Nanobody variants against a cyanobacterial nuclear transport factor 2 domain-containing protein

Target sequence: MSAVQSKESIDIQGINEPRIQQYFQSLNGSDYEKTASLFAESGVMHPPFESGITGRDAILSYLHKEAIDIKAYPREAISRILEDNQTQIKVAGKVETPWFGVNVSWLFTLNENLQILDVKIKLLASPQELLSLRK

Starting nanobody (VHH) sequence: EVQLVESGGGLVQPGGSLRLSCAASGFLDNTYFMAWYRQAPGKGRELVAGIFHNGFPFYADSVKGRFTISRDNAKNTLYLQMNSLRPEDTAVYYCAALGRDPDTGRPERHWGQGTLVTVSS

Modelled complex:
């Protein structure tokens, strides 16, 4: 029997959606199987400046290769309901990579079952880009 | 083996400018990105600016608007244009190549030996 460690608590101002908290908690805990499971079967992850990565297996493989020692610190978010009962959540915060920290936005689109259909990850160049979160 | 050689450091008055260069030799595949770090006396090494393999730059808040990073792929050379220099910019500046081991995903770093920039008041 092994002890299960609690994951770091993630507070995000402006939303109350557990799926997004679980995304960051599992990513920061290196539980990439859990992170990938939050996506719809054909869900897409768009890392900065890259083509989209489609499907849970491809996302899992990507995380094992590219997310080692990355920690995400989401700070604030806004959300809206789209047509077809999809939910769009834009999150702003920081990412600590093994080499440096950067400001980042995540644009999540969740389906009716609250699975991630799409997440677009962008590096933010200035505080002014954080203010555009509401566009 | 990757080798990084910095140049262009020196003594400059506040408000002045310097341009740092980093000549890279050896193998760097297109998954590595390049950056400038600095280390002031008694402090840790901190990121100044970086540039992704696709040319997109990023900057520490303390240097935004004053420093410009660029890369000349034909010459395999990284540049840092430093304008409006302040005494707080005094540091040894290091060029770095940053990436991951393609088999394990573990982070890798290659450092130059550094070039001293002194901004004297």
């Amino acid at each position: 029997m092994s002890a299960v460690q609690s994951k770091e608590s993630i507070d995000i101002q402006g939303i109350n959606e557990p799926r997004i908290q679980q995304y960051f908690q599992s990513l920061n805990g290196s539980d990439y199987e859990k992170t990938a499971s939050l996506f719809a079967e054909s869900g897409v992850m768009h890392p900065p400046f890259e083509s989209g990565i489609t499907g849970r297996d491809a996302i899992l493989s990507y995380l094992h290769k590219e997310a080692i020692d990355i920690k995400a610190y989401p700070r604030e978010a806004i959300s809206r309901i789209l047509e077809d009962n999809q939910t769009q959540i834009k999150v702003a915060g920081k990412v600590e990579t093994p080499w440096f920290g950067v400001n980042v936005s995540w644009l999540f689109t969740l389906n009716e079952n609250l699975q991630i259909l799409d997440v677009k990850i962008k590096l933010l160049a200035s505080p002014q880009e954080l203010l555009s979160l509401r566009k | 083996e990757v080798q990084l050689v910095e140049s262009g450091g020196g003594l400059v008055q506040p408000g002045g400018s310097l341009r740092l260069s980093c000549a890279a030799s050896g193998f760097l595949d297109n998954t590595y990105f390049m950056a400038w770090y600095r280390q002031a006396p008694g402090k840790g090494r901190e990121l100044v600016a970086g540039i992704f393999h696709n040319g997109f730059p990023f900057y520490a808040d303390s240097v935004k608007g004053r420093f410009t990073i660029s890369r000349d792929n034909a010459k395999n050379t990284l540049y840092l244009q430093m304008n409006s220099l302040r005494p707080e910019d005094t540091a040894v500046y290091y060029c770095a190549a940053l990436g991951r081991d393609p088999d394990t995903g573990r982070p890798e770093r290659h450092w130059g030996q550094g070039t001293l920039v002194t901004v004297s008041s």

The site on this nuclear transport factor 2 domain-containing protein was largely hydrophobic. It included target loop residues Phe49, Pro98 and Trp99, strand residues Phe100, Val102 and Leu123, and a stretch running from helix into loop around Glu66 and Ile68. In the starting binder, CDR2 faced target Phe49 and the strand residues, while CDR1, CDR3 and part of the framework gathered around target Trp99 and Phe100.

All structures and outcomes were computed, and nothing was measured in the lab. Numbering runs sequentially along each chain and follows no antibody scheme. Each variant was compared with the current lead, the best design up to that point.

1. The binder was altered by Phe58 to Leu in CDR2, and its predicted grip on the target tightened. Both side chains rested against target Phe100 and Val102, but with leucine the pose shifted. Binder Phe56 reached target Leu124, while binder Lys64 and Arg100 lost their hydrogen bonds to the target backbone. The smaller side chain may have allowed a fit that outweighed those losses. This variant became the current lead.

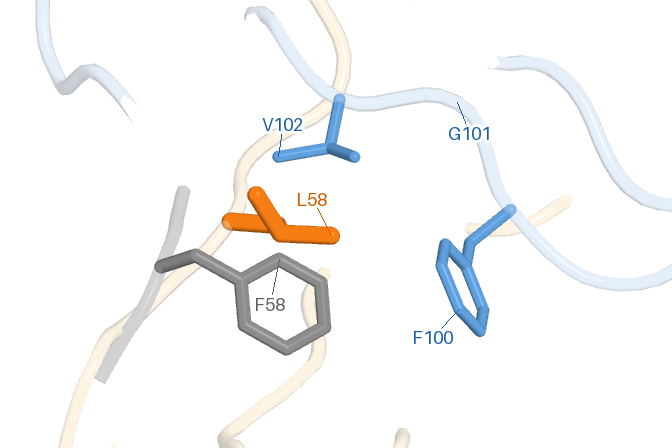
Phe58 to Leu beside target Phe100 and Val102, with the old side chain gray, the new one orange and target residues blue. Dashes in these pictures mark polar contacts in a single prediction; only those that persist from model to model count as bonds in the text.

2. Introduced into the current lead, Phe56 to Tyr in CDR2 produced a large loss in predicted binding. Tyrosine kept the contacts with target Leu123 and Leu124, added one with Ala125 and hydrogen-bonded to the Leu124 backbone. These apparent gains did not explain the result, and the edit was dropped.

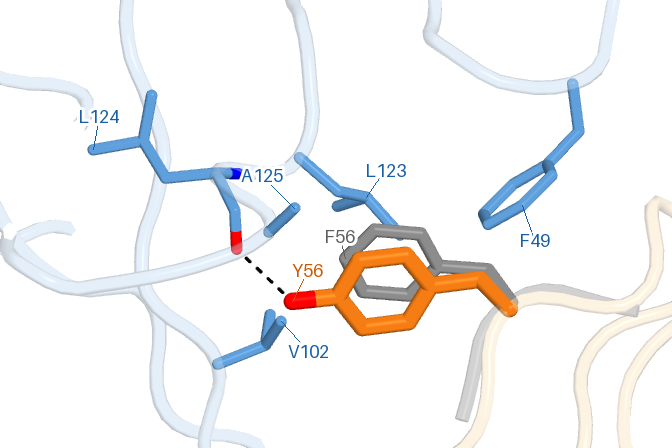
Phe56 to Tyr near target Phe49, Leu123, Leu124 and Ala125.

3. With Phe52 to Tyr in CDR2 and Pro107 to Tyr in CDR3, predicted binding was greatly diminished. Binder Phe52 had lain against target Phe100 and Leu123, and binder Pro107 against target Trp99. The variant could not be placed reliably on the target, and this comparison alone could not separate the edits. Neither was kept.

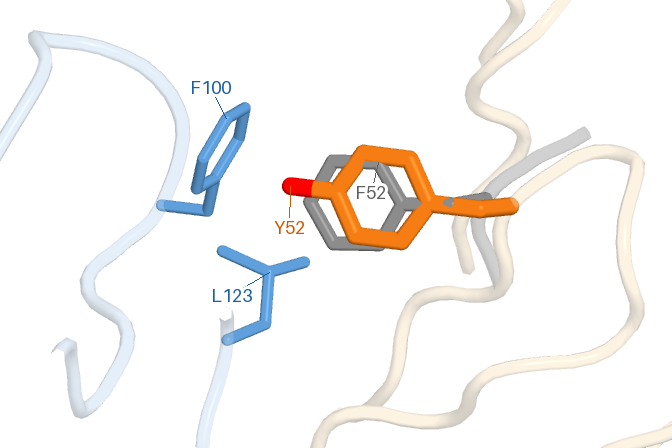
Phe52 to Tyr, laid onto the earlier design's pose, with target Phe100 and Leu123.

4. Changing Arg109 to Glu in CDR3 tightened the modelled grip. Arginine had leaned on target Trp99, and glutamate kept that contact while adding a hydrogen bond to it, plausibly because a carboxylate suits the indole NH. Binder Tyr32 also met target Phe100, and binder Arg100 regained its bond to the backbone of target Ile68. The edit was carried forward.

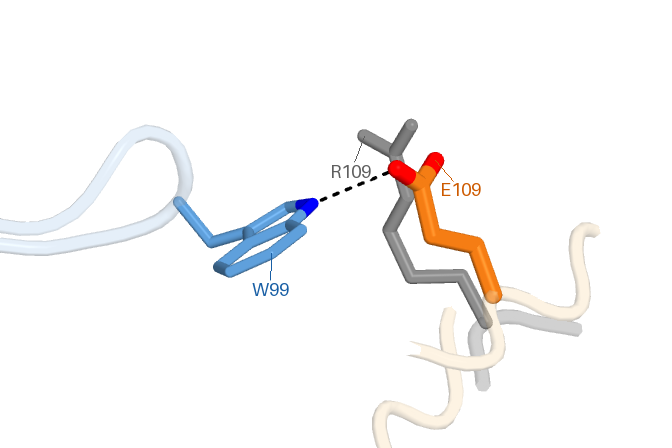
Arg109 to Glu beside target Trp99.

5. Together, Leu98 to Lys and Glu109 to Asp in CDR3 produced a loss in predicted binding. Lysine still touched target Trp99, as leucine had, while the shorter aspartate kept the hydrogen bond to that residue but lost the packing. Binder Phe33 and Arg100 gained contact with target Trp99, and binder Tyr32 left target Phe100. A charge in a hydrophobic spot, the shorter reach at 109, or both may have been costly. The current lead stood.

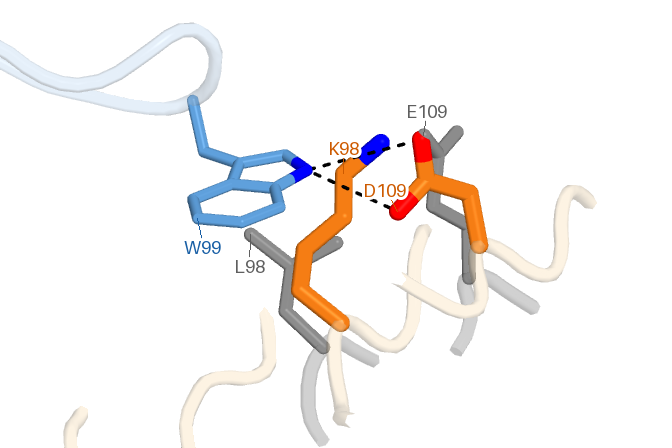
Leu98 to Lys and Glu109 to Asp around target Trp99.

6. With Asp29 to Phe and Phe33 to Ile in CDR1, predicted binding was enhanced. Position 29 made no lasting target contact in either form. Binder Phe33 had touched only target Phe100, whereas isoleucine reached Trp99 too. Binder Leu98 gained contact with target Phe100, and binder Pro107 with target Asp69 and Pro98. In exchange, binder Tyr32 left target Phe100, binder Phe56 left target Leu124, and binder Glu109 lost its hydrogen bond. The contacts suggested a closer fit around the target's aromatic pair, but neither edit was tested alone. Both entered the current lead.

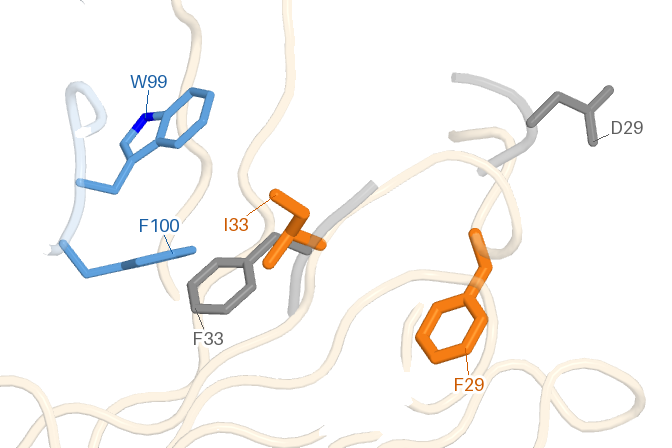
Asp29 to Phe and Phe33 to Ile, shown with target Trp99 and Phe100.

7. The binder was altered by Phe52 to Tyr alone, and its predicted grip stayed about as it was. Either ring packed against target Phe49, Phe100 and Leu123, so there seemed to be room for the hydroxyl. This cast suspicion on Pro107 to Tyr in variant 3, although the lead had changed since then. Phenylalanine was retained.

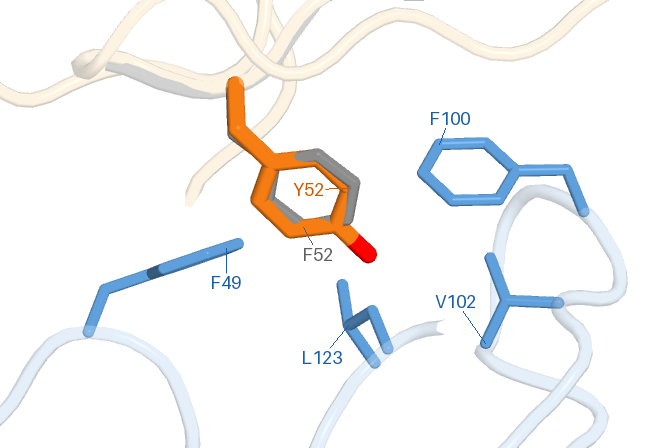
Phe52 to Tyr among target Phe49, Phe100, Val102 and Leu123.

8. Introduced into the current lead, His53 to Val in CDR2 and Leu98 to Val in CDR3 produced a large loss in computed binding. Histidine had contacted target Phe49, and leucine target Trp99 and Phe100. No dependable pose emerged for the variant. Valine at 98 may have been too short to reach those rings, though the pairing left the cause open. Both edits were discarded.

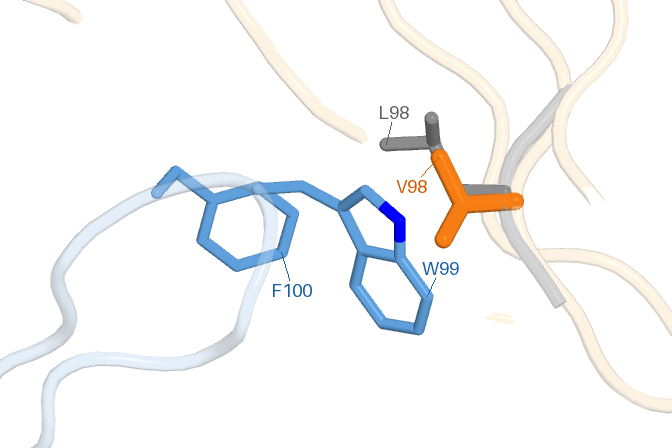
Leu98 to Val, laid onto the earlier design's pose, with target Trp99 and Phe100.

9. With Leu98 to Phe and Arg100 to Tyr in CDR3, predicted binding fell sharply. In the lead, binder Leu98 sat against target Trp99 and Phe100, and binder Arg100 hydrogen-bonded to the backbone of target Glu66 and Ile68. The variant's placement was too uncertain for contacts to be read. Crowding at 98 and removal of the arginine's bonds were both plausible causes, and neither edit was kept.

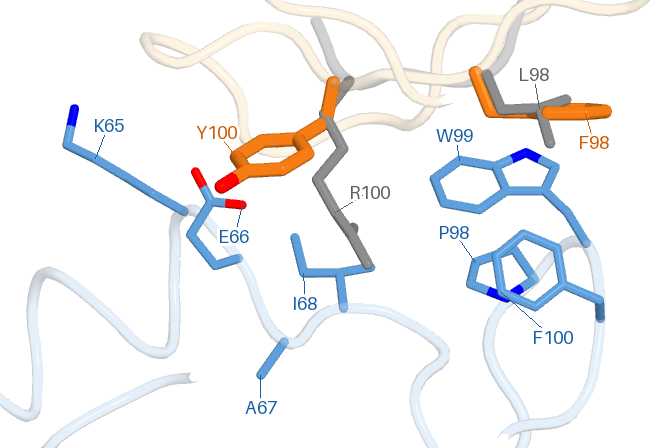
Leu98 to Phe and Arg100 to Tyr, laid onto the earlier design's pose, near target Glu66, Ile68, Trp99 and Phe100.

10. Changing Asn30 to Ser in CDR1 left the modelled grip much the same. Neither side chain engaged the target steadily, which probably explained the tolerance. Binder Phe56 regained contact with target Leu124 to no clear benefit, and the current lead was unchanged.

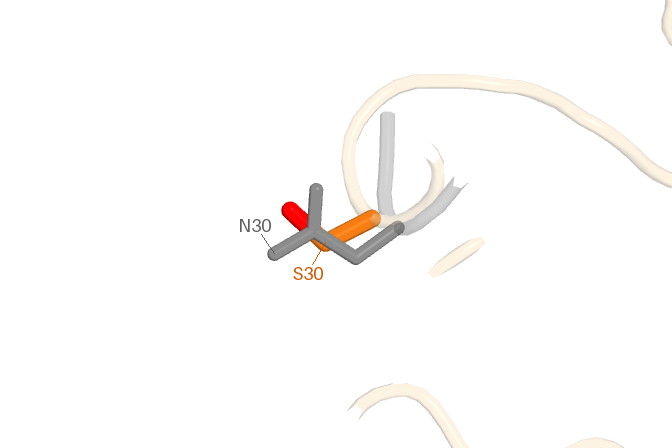
Asn30 to Ser, with no target residue close enough to be drawn.

11. The CDR3 edits Leu98 to Ala and Gly105 to Trp produced a large loss in predicted binding. Leucine had packed against target Trp99 and Phe100, while glycine had only grazed target His64, Lys65 and Ile68. The variant had no well-defined position on the target. Alanine may have left a gap, or tryptophan may have been too bulky for the glycine's place. The pair was dropped.

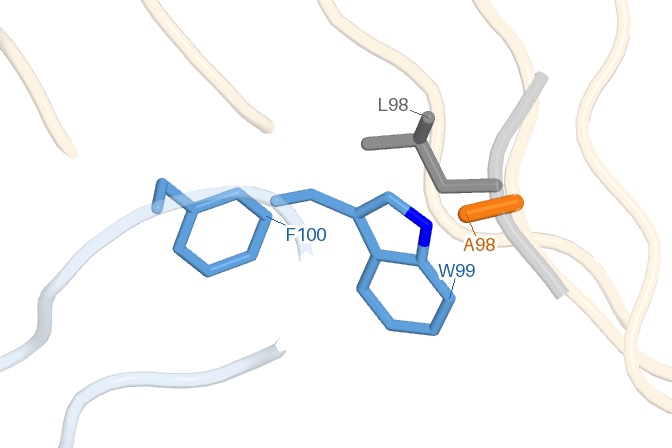
Leu98 to Ala, laid onto the earlier design's pose, with target Trp99 and Phe100.

12. With Phe52 to Ile in CDR2, predicted binding was diminished. The ring had spanned target Phe49, Phe100 and Leu123, but isoleucine reached only Phe49. Since tyrosine had been tolerated, the position appeared to need the breadth of an aromatic ring as well as hydrophobicity. The current lead kept Phe52.

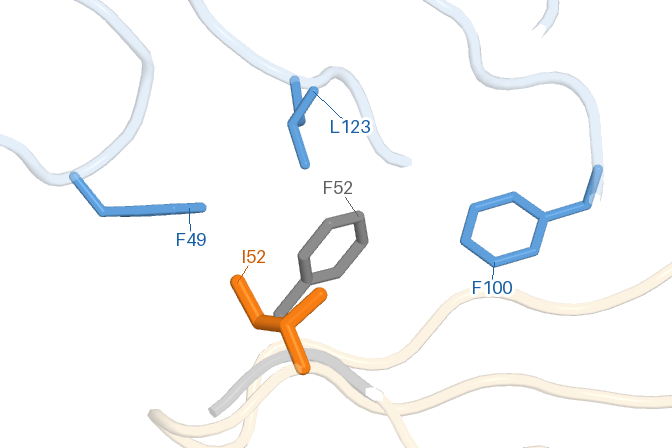
Phe52 to Ile beside target Phe49, Phe100 and Leu123.

13. The binder was altered by Gly99 to Ser in CDR3, and its predicted grip loosened. Both residues merely brushed target Trp99, so the contacts offered no explanation. Glycine may have allowed a loop shape less accessible to serine, and it was retained.

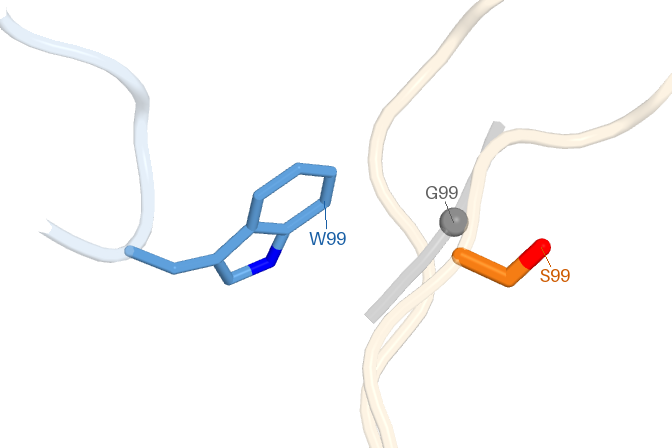
Gly99 to Ser near target Trp99.

14. Introduced into the current lead, His53 to Tyr in CDR2 produced no clear change in computed binding. Histidine had rested on target Phe49, whereas tyrosine only skimmed target Glu50. The histidine's contact therefore seemed to contribute little. The edit was not adopted.

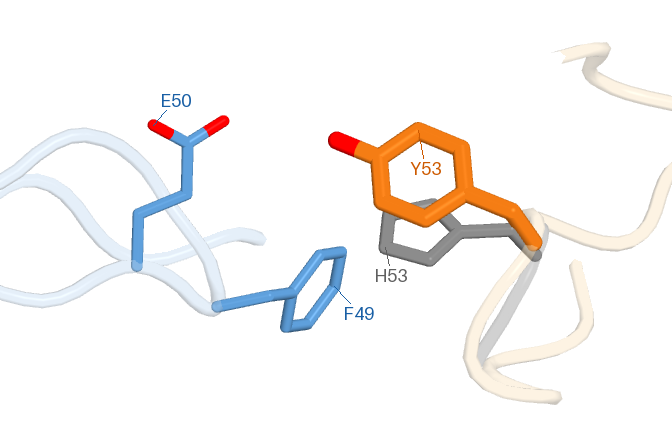
His53 to Tyr near target Phe49 and Glu50.

15. With Ile33 to Asp in CDR1, predicted binding was greatly diminished. Isoleucine had lain against target Trp99 and Phe100, and with aspartate no convincing complex was modelled. Burying a carboxylate against these rings would probably cost it its hydration with little in return. Isoleucine stayed.

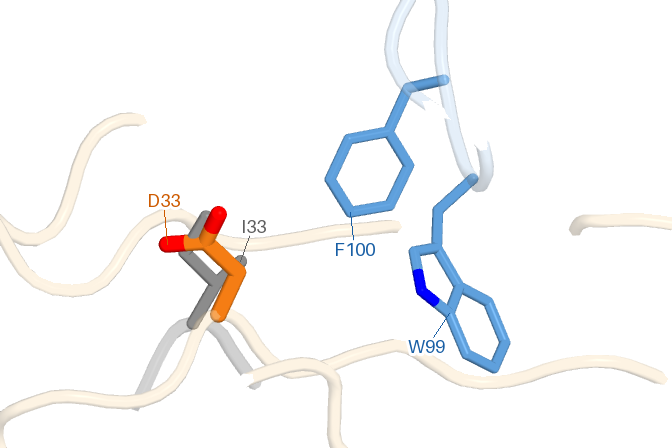
Ile33 to Asp with target Trp99 and Phe100.

16. Changing Glu109 to Leu in CDR3 kept the modelled grip about as it was. Leucine touched target Trp99 more lightly than glutamate had, while binder Arg100 gained packing against that tryptophan and the backbone of binder Glu108 hydrogen-bonded to it. An acid thus seemed dispensable here, and the gain in variant 4 may have come partly from removing arginine. The current lead kept glutamate.

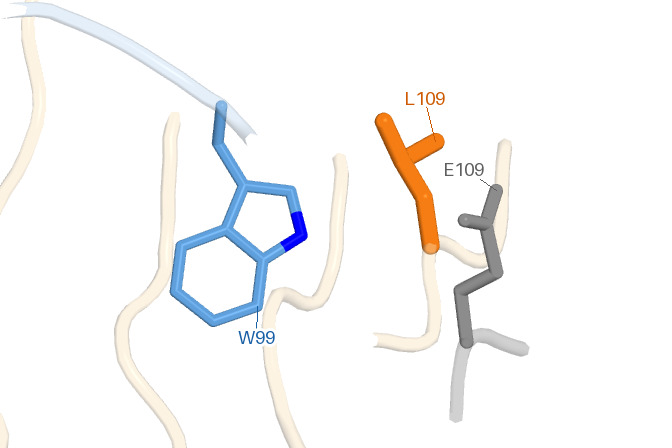
Glu109 to Leu beside target Trp99.

17. On its own, Arg100 to Ser in CDR3 produced a large loss in predicted binding. Arginine had lain against target Glu66 and hydrogen-bonded to the backbone of Glu66 and Ile68. The variant could not be positioned with confidence, and serine was presumably too short to bridge to that stretch. The edit was discarded.

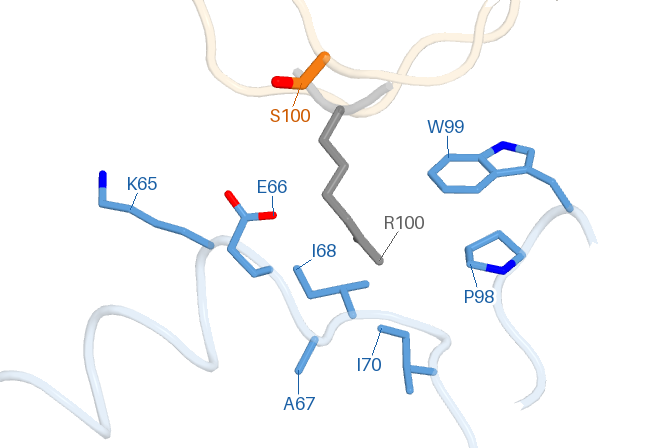
Arg100 to Ser, laid onto the earlier design's pose, near target Glu66, Ile68 and Trp99.

18. With His53 to Met in CDR2, predicted binding was roughly preserved. Methionine made only glancing contact with target Phe49, where histidine had packed, and binder Phe56 picked up target Leu124. As with tyrosine, position 53 appeared permissive. The current lead was unchanged.

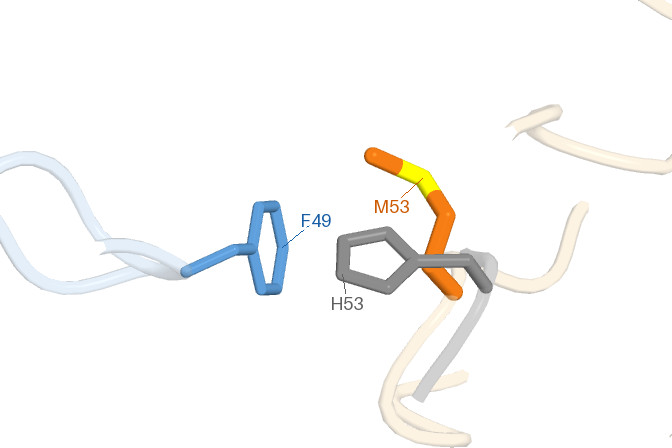
His53 to Met near target Phe49.

The best design overall was variant 6, which carried Asp29 to Phe, Phe33 to Ile, Phe58 to Leu and Arg109 to Glu. Its predicted binding was far better than that of the start, and its interface was modelled with moderate confidence.

Final sequence: EVQLVESGGGLVQPGGSLRLSCAASGFLFNTYIMAWYRQAPGKGRELVAGIFHNGFPLYADSVKGRFTISRDNAKNTLYLQMNSLRPEDTAVYYCAALGRDPDTGRPEEHWGQGTLVTVSS

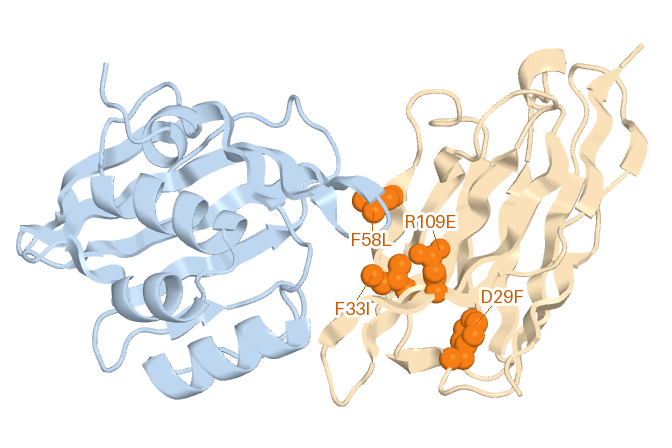
The whole final complex, with the target pale blue, the binder pale orange and the side chains that differ from the start as orange spheres.

The predictions favored a close hydrophobic fit around target Trp99 and Phe100, supplied by binder Ile33, Leu47, Leu58, Leu98 and Pro107, with binder Tyr37 hydrogen-bonding to the target Trp99 backbone. On the binder, they preferred leucine to phenylalanine at 58, an aromatic ring at 52, phenylalanine to tyrosine at 56, and glycine to serine at 99. They also favored arginine at 100, which reached the backbone of target Glu66 and Ile68. Binder positions 30 and 53 tolerated the single edits tried, and 109 accepted glutamate or leucine.

The clearest things to avoid in the binder, by these predictions, were an acid at 33, a hydroxyl on the ring at 56 and a short side chain at 100. Every variant that replaced binder Leu98 or Pro107 also fared worse, though always alongside another edit, so the case for keeping those residues was suggestive only.